User: The target is a DUF2384 domain-containing protein from Kordiimonadales: MKNKRVDKVQNKRLAPMGLRAFFKLAESWDLSVEQQMVLLGRPSRSTFYNWRAGKISGVPHDTLSRLSQLMAIHHSLHTLFDDDDQATNWIFQPNAQLAGQSALNRLLEGEVMDLHVVRTYLDGMAQIQ
The starting minibinder is: DEEVEDFAIFIAFYYAFDLVKDDDPDEVRDFLDALDEFLDSFGEEVEDNDELRRRARRLIRQLEDVLEAYERR

Structure prediction before any mutation:
Amino acid sequence: MKNKRVDKVQNKRLAPMGLRAFFKLAESWDLSVEQQMVLLGRPSRSTFYNWRAGKISGVPHDTLSRLSQLMAIHHSLHTLFDDDDQATNWIFQPNAQLAGQSALNRLLEGEVMDLHVVRTYLDGMAQIQ
Amino acid sequence: DEEVEDFAIFIAFYYAFDLVKDDDPDEVRDFLDALDEFLDSFGEEVEDNDELRRRARRLIRQLEDVLEAYERR
Repeated sequence: MKNKRVDKVQNKRLAPMGLRAFFKLAESWDLSVEQQMVLLGRPSRSTFYNWRAGKISGVPHDTLSRLSQLMAIHHSLHTLFDDDDQATNWIFQPNAQLAGQSALNRLLEGEVMDLHVVRTYLDGMAQIQ
Repeated sequence: DEEVEDFAIFIAFYYAFDLVKDDDPDEVRDFLDALDEFLDSFGEEVEDNDELRRRARRLIRQLEDVLEAYERR
């Protein structure tokens, strides 16, 4: 159980900035509070607003996994597209390779696997180019 | 494997830098330091897996370059 204490310390140091990055992403994607909560793993509203206010003492491991995949999605989008408007437009557009739904709608189905599907698809696109 | 999963989780926090680099410099520096410490400790713990060890060391070097560039701002 070699990194349980290390993970806890790193959670407290990394989660605040990961959440801040998420809130900037959510603003650029024009997400409602409910949509943001879905992506974060459905924290209570009080926990969500504490996180938004910077009152963060760590987050669930599930939330860390979600943040990591959203950050990877952001990275791949900006590898593929030169400006933020193009990157954002892509996530709203219907996508045949996501069964006709937009990437955003797939993410909002709300499971960690849904985030993984979108992230993996984007990683493949970015590596080919 | 839990160690590989934790590594994948924290690798992507390197990408958060692009979103937060203009925030409070002290907070961004603490974030980069925390990420650097985690990646260093994780790289040591996966020495038995050549692929993961190589990926971890490459990311550590990339992070060190980011830290150096950030300090010159």
Where do they meet?

Reply: Binder helix 1 lies across a largely hydrophobic target surface that includes L14, M17, A21, L64, S68 and M71. Acidic binder residues pair with target R13, R20 and K24. Structures and outcomes here all come from computation, with nothing measured in a lab.

User: How would you categorise the binder change E27→A?

Reply: Strongly affinity-reducing, by prediction. Alanine removes the helix 2 carboxylate that pairs with target R20, and the mutant cannot be placed reliably. That salt bridge may be an anchor.

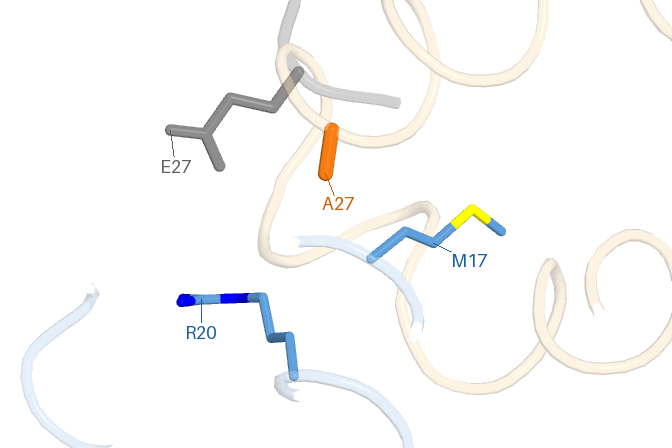
E27→A near target M17 and R20, with the old side chain gray, the new one orange and target residues blue. In every panel, a dashed line is a polar contact in that particular model; the text counts only contacts that most of the models share.

User: Is the binder worse after A12→G with D23→E?

Reply: No, it is predicted to bind better and becomes the current lead. In helix 1, glycine only grazes target S68, where alanine rested. The longer loop glutamate keeps the salt bridges to target R20 and K24 and reaches M17. Binder A8 and L19 gain backbone hydrogen bonds to target S68 and K24, respectively. Either change could be responsible.

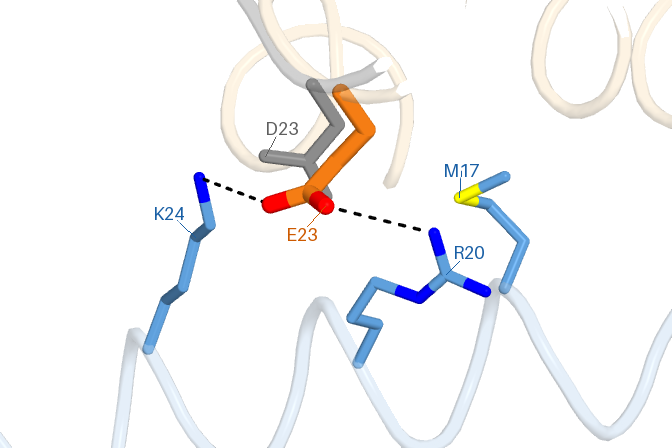
D23→E with target M17, R20 and K24.

User: Would L35→H tighten or loosen the grip?

Reply: Loosen it greatly, in the prediction. This helix 2 leucine rests against target L14, and with histidine no dependable arrangement emerges. A polar ring probably suits that greasy contact poorly.

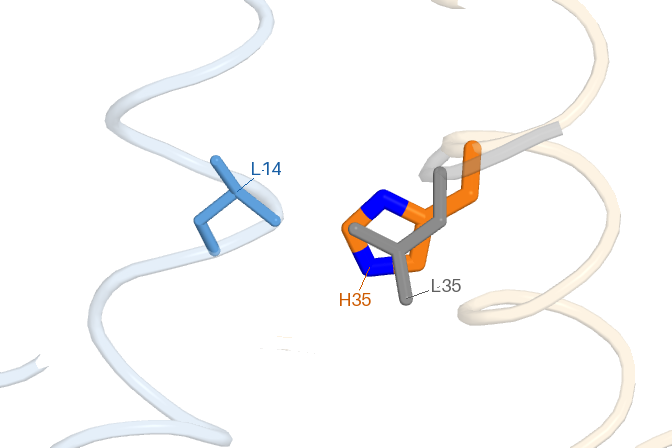
L35→H with target L14.

User: Where does V28→M with L35→Y fall?

Reply: It is computed to reduce affinity. In helix 2, position 28 loses its faint touch on target M17 and position 35 leaves target L14. Binder E23 also loses its salt bridge to target R20. The larger side chains may fit less well.

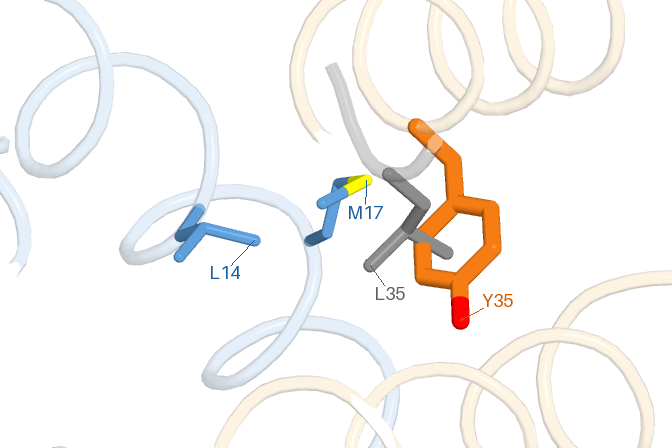
L35→Y with target L14 and M17.

User: Does F13→Y with A16→L bind worse than the current lead?

Reply: Yes, it is predicted to. On helix 1, tyrosine keeps most of phenylalanine's partners but loses target G18, while leucine adds target M17, G18 and A21 to alanine's M71 contact. A buried hydroxyl or crowding could outweigh the added packing.

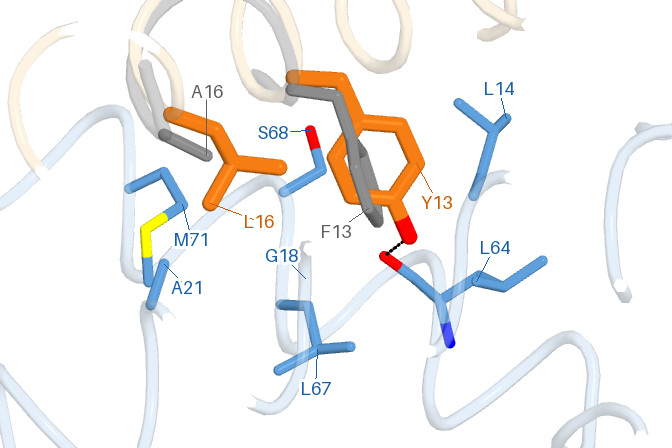
F13→Y and A16→L with target L14, G18, A21, L64, L67, S68 and M71.

User: What does E23→L do to the grip?

Reply: It tightens the modelled grip, and this mutant becomes the current lead. The loop residue gives up its salt bridges to target R20 and K24, and leucine finds no lasting partner. The binder shifts, bringing its D6 and F10 onto target V9 and its F13 onto target M17, so the benefit is probably indirect.

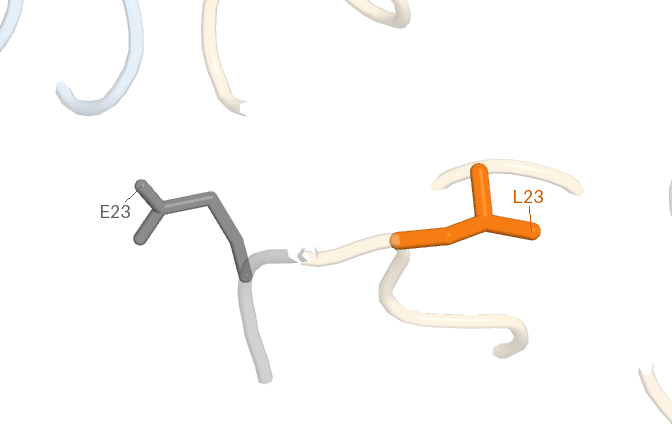
E23→L, with the old binder laid onto the new pose.

User: How would you class D22→V with D30→Y?

Reply: Sharply affinity-reducing, as modelled. Loop D22 pairs with target R20, and helix 2 D30 with target R13. Neutral replacements cannot form those salt bridges, which may be why the mutant's placement becomes uncertain.

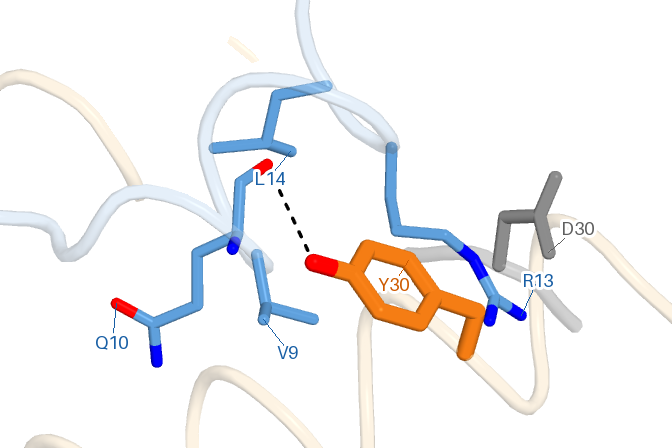
D30→Y with target V9, Q10, R13 and L14.

User: Is A8→Y a worse binder than the current lead?

Reply: Yes, far worse by prediction. This helix 1 position keeps its backbone hydrogen bond to target S68, but binder D6 and F10 leave target V9, and binder A16 leaves target M71. The bulky ring may disturb the helix's seating indirectly.

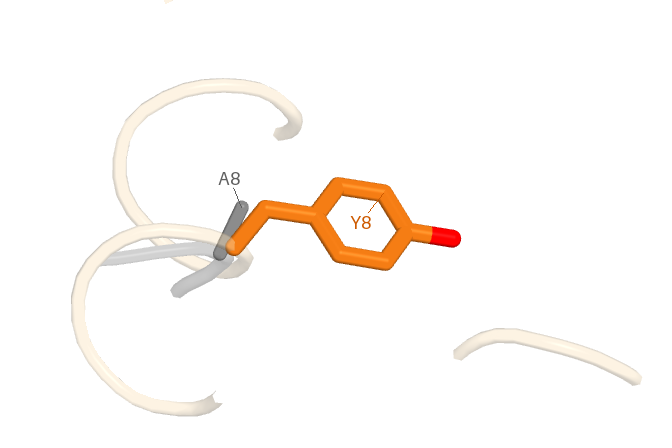
A8→Y, with no target residue close enough to draw.

User: Would Y15→F with L19→K tighten or loosen the hold?

Reply: The predicted hold is much looser. In helix 1, position 15 loses target M71. Lysine abandons leucine's patch of target A21, K24, L25, M71 and H74, only brushing H75 and H78 as the binder shifts. A charge likely suits that mostly nonpolar patch poorly, though neither change is tested alone.

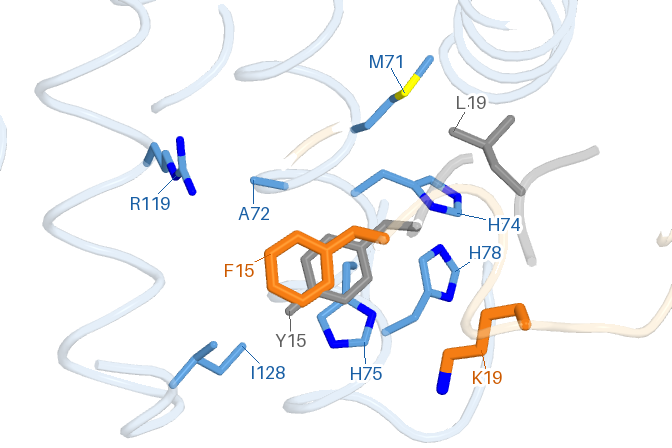
Y15→F and L19→K with target M71, A72, H74, H75 and H78.

User: Which category fits A16→R with F31→K?

Reply: A large predicted loss of affinity. Helix 1 A16 sits against target M17 and M71, and helix 2 F31 against target L14. Long cationic side chains seem ill suited to these hydrophobic partners, and no convincing complex forms.

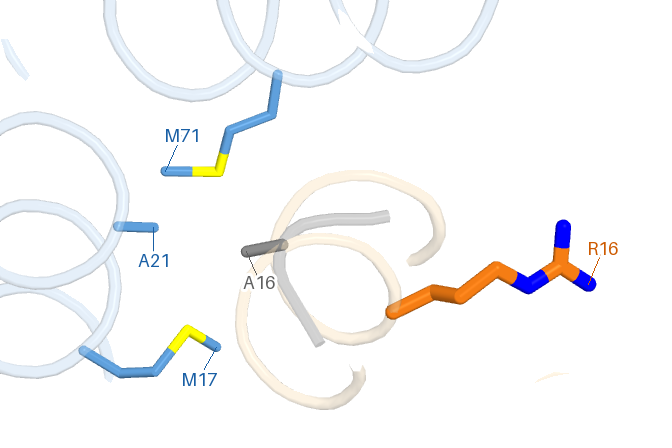
A16→R laid onto the earlier design's pose, with target M17, A21 and M71.

User: Is binding worse after I9→M with F38→L?

Reply: Yes, computed binding is worse. In helix 1, methionine trades packing on target S68 for H61 and S65, and binder A8 loses its hydrogen bond to target S68. In helix 2, the smaller leucine leaves target K8 and only skims Q10. Either shape change could matter.

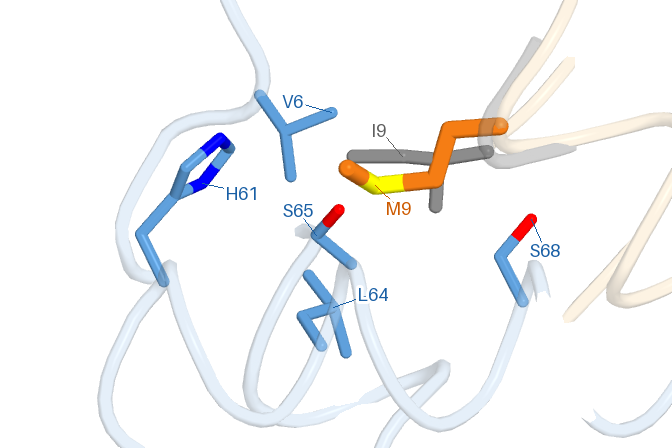
I9→M with target V6, H61, L64, S65 and S68.

User: Does I9→H alone tighten or loosen the grip?

Reply: It is expected to loosen it greatly. Histidine still meets target L64 and S68 and adds S65, but the backbone hydrogen bond to S68 disappears. Branched, nonpolar isoleucine probably seats helix 1 better.

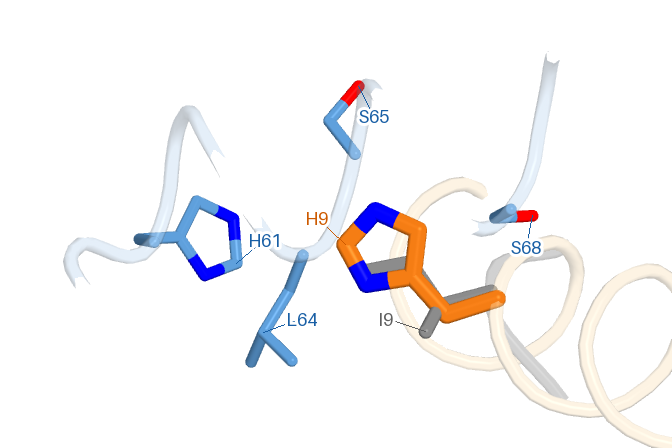
I9→H with target H61, L64, S65 and S68.

User: How does D6→Y with A8→N rate?

Reply: Strongly affinity-reducing in the prediction. Along helix 1, position 6 moves from target V9 to D7 and H61, while position 8 keeps its backbone hydrogen bond. Binder F10 also leaves target V9, and binder D22 loses its hydrogen bond to target R20, suggesting a disturbance that spreads.

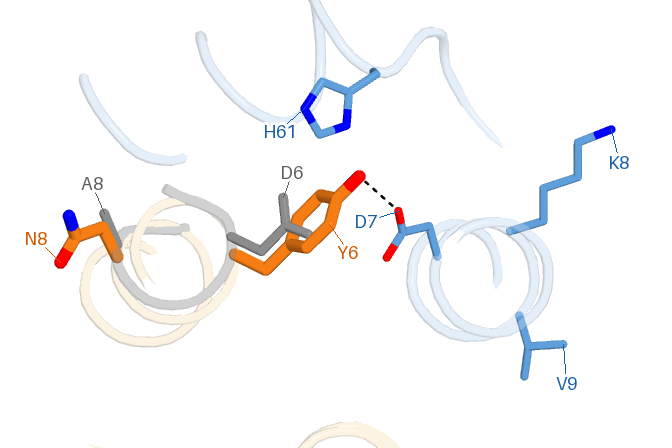
D6→Y and A8→N with target D7, K8, V9 and H61.

User: Does G12→F make a worse binder?

Reply: Yes, predicted binding is far worse. Glycine lies just within reach of target S68 and M71, and with phenylalanine the binder has no reliable placement. There is probably no room for a ring beneath helix 1.

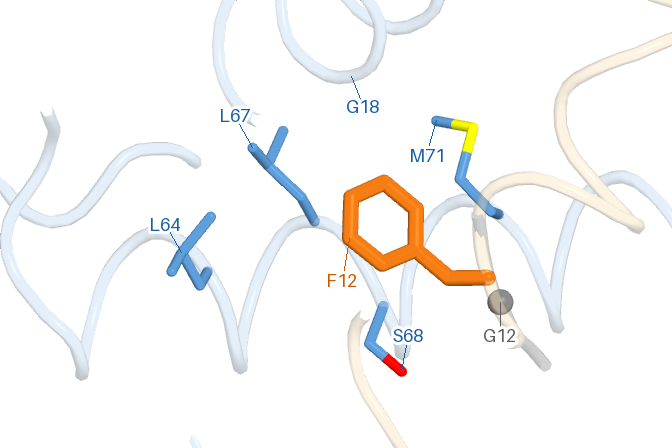
G12→F with target G18, L64, L67, S68 and M71.

User: Would D1→S with E37→D tighten or loosen the grip?

Reply: Tighten it, as modelled, making this the current lead. Position 1 has no stable target partner before or after. In helix 2, the shorter aspartate keeps touching target Q10, adds a hydrogen bond to it and forms a salt bridge with target R13. That plausibly explains the gain, although the changes are not separated.

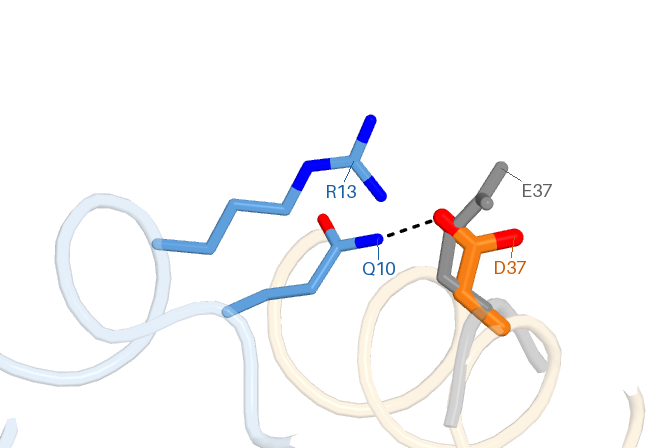
E37→D with target Q10 and R13.

User: How would you categorise I9→H with D33→N?

Reply: Heavily affinity-reducing, by computation. Histidine retains only target S65, losing L64 and S68, while neutral asparagine in helix 2 gives up a salt bridge to target R13. Binder E2 and D6 lose theirs to target R5. Given its earlier result, I9→H may suffice to explain this.

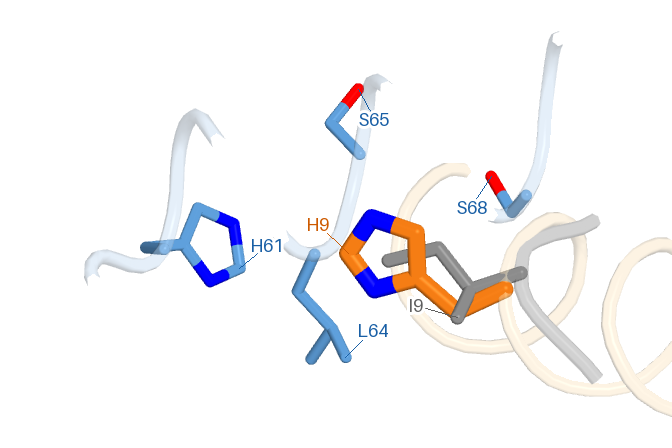
I9→H with target H61, L64, S65 and S68.

User: Is I9→H with D30→T worse than the current lead?

Reply: Yes, it is predicted to bind far worse. Histidine merely grazes target H61, S65 and S68, without isoleucine's backbone hydrogen bond. Threonine packs more closely against target R13 than aspartate does, but the salt bridges to target R5 vanish again.

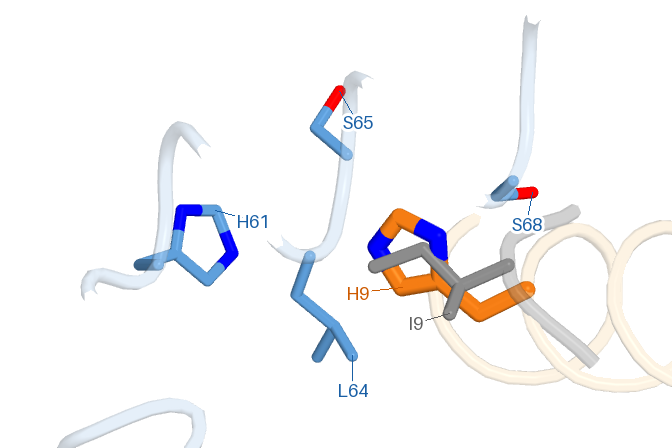
I9→H beside target H61, L64, S65 and S68.

User: Tighter or looser with V20→I and D30→T?

Reply: Looser, in the prediction. In helix 1, isoleucine keeps valine's contacts with target R20 and A21 but loses K24. Threonine again settles against target R13, while binder E2 leaves target R5. The contacts do not single out a cause.

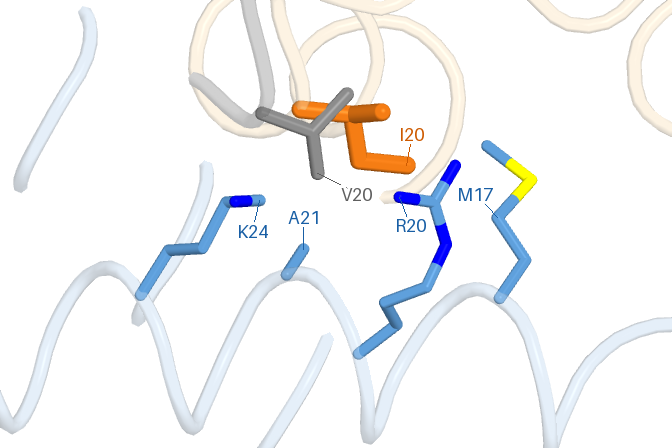
V20→I with target M17, R20, A21 and K24.

User: Where does I9→H with R53→H fall?

Reply: Predicted affinity drops steeply. Position 53, in helix 3, has no persistent target contact either way. Position 9 loses target L64 and the hydrogen bond to S68, making it the likelier cause.

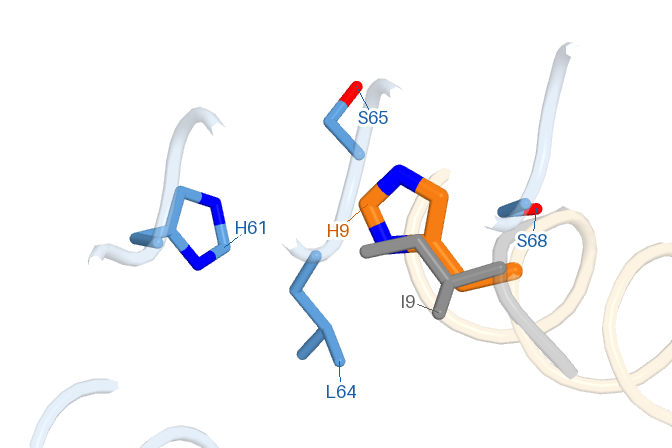
I9→H near target H61, L64, S65 and S68.

User: Which design is best overall?

Reply: The one carrying D1→S, A12→G, D23→L (by way of glutamate) and E37→D. Its interface is confidently modelled, and it is predicted to bind far better than the start: SEEVEDFAIFIGFYYAFDLVKDLDPDEVRDFLDALDDFLDSFGEEVEDNDELRRRARRLIRQLEDVLEAYERR

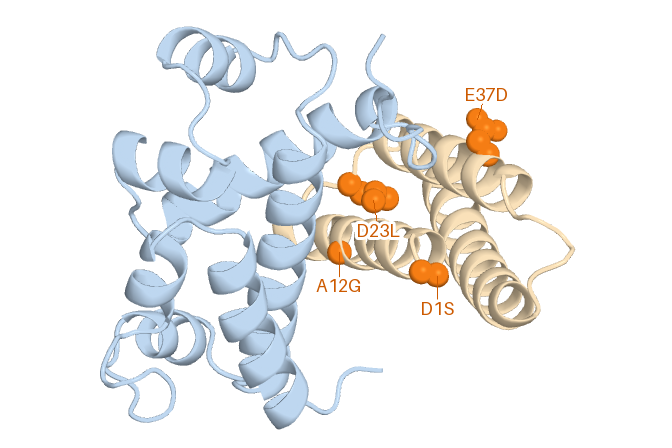
The final complex, with the target pale blue, the binder pale orange and side chains that differ from the start as orange spheres.

User: What does this target want from a binder?

Reply: The predictions favor a hydrophobic helix 1 face: I9 against target L64 and S68, F13 among target L14, G18 and L67, and L19 against target A21, L25 and M71. They favor small binder residues at 8, 12 and probably 16, which seem to let the backbone hydrogen-bond to target S68. Nonpolar F31 and L35 appear to suit helix 2.

Around that core, they favor binder acids facing target arginines: E2 and D6 for R5, D22 and E27 for R20, and D33 and D37 for R13. Of these, only E27 is tested alone. Not every salt bridge is worth keeping, since leucine beats glutamate at binder position 23.

The predictions disfavor aromatic rings at binder positions 8 and 12, histidine at 9 or 35, alanine at 27 and, judging from paired changes, positive charges at 16, 19 and 31.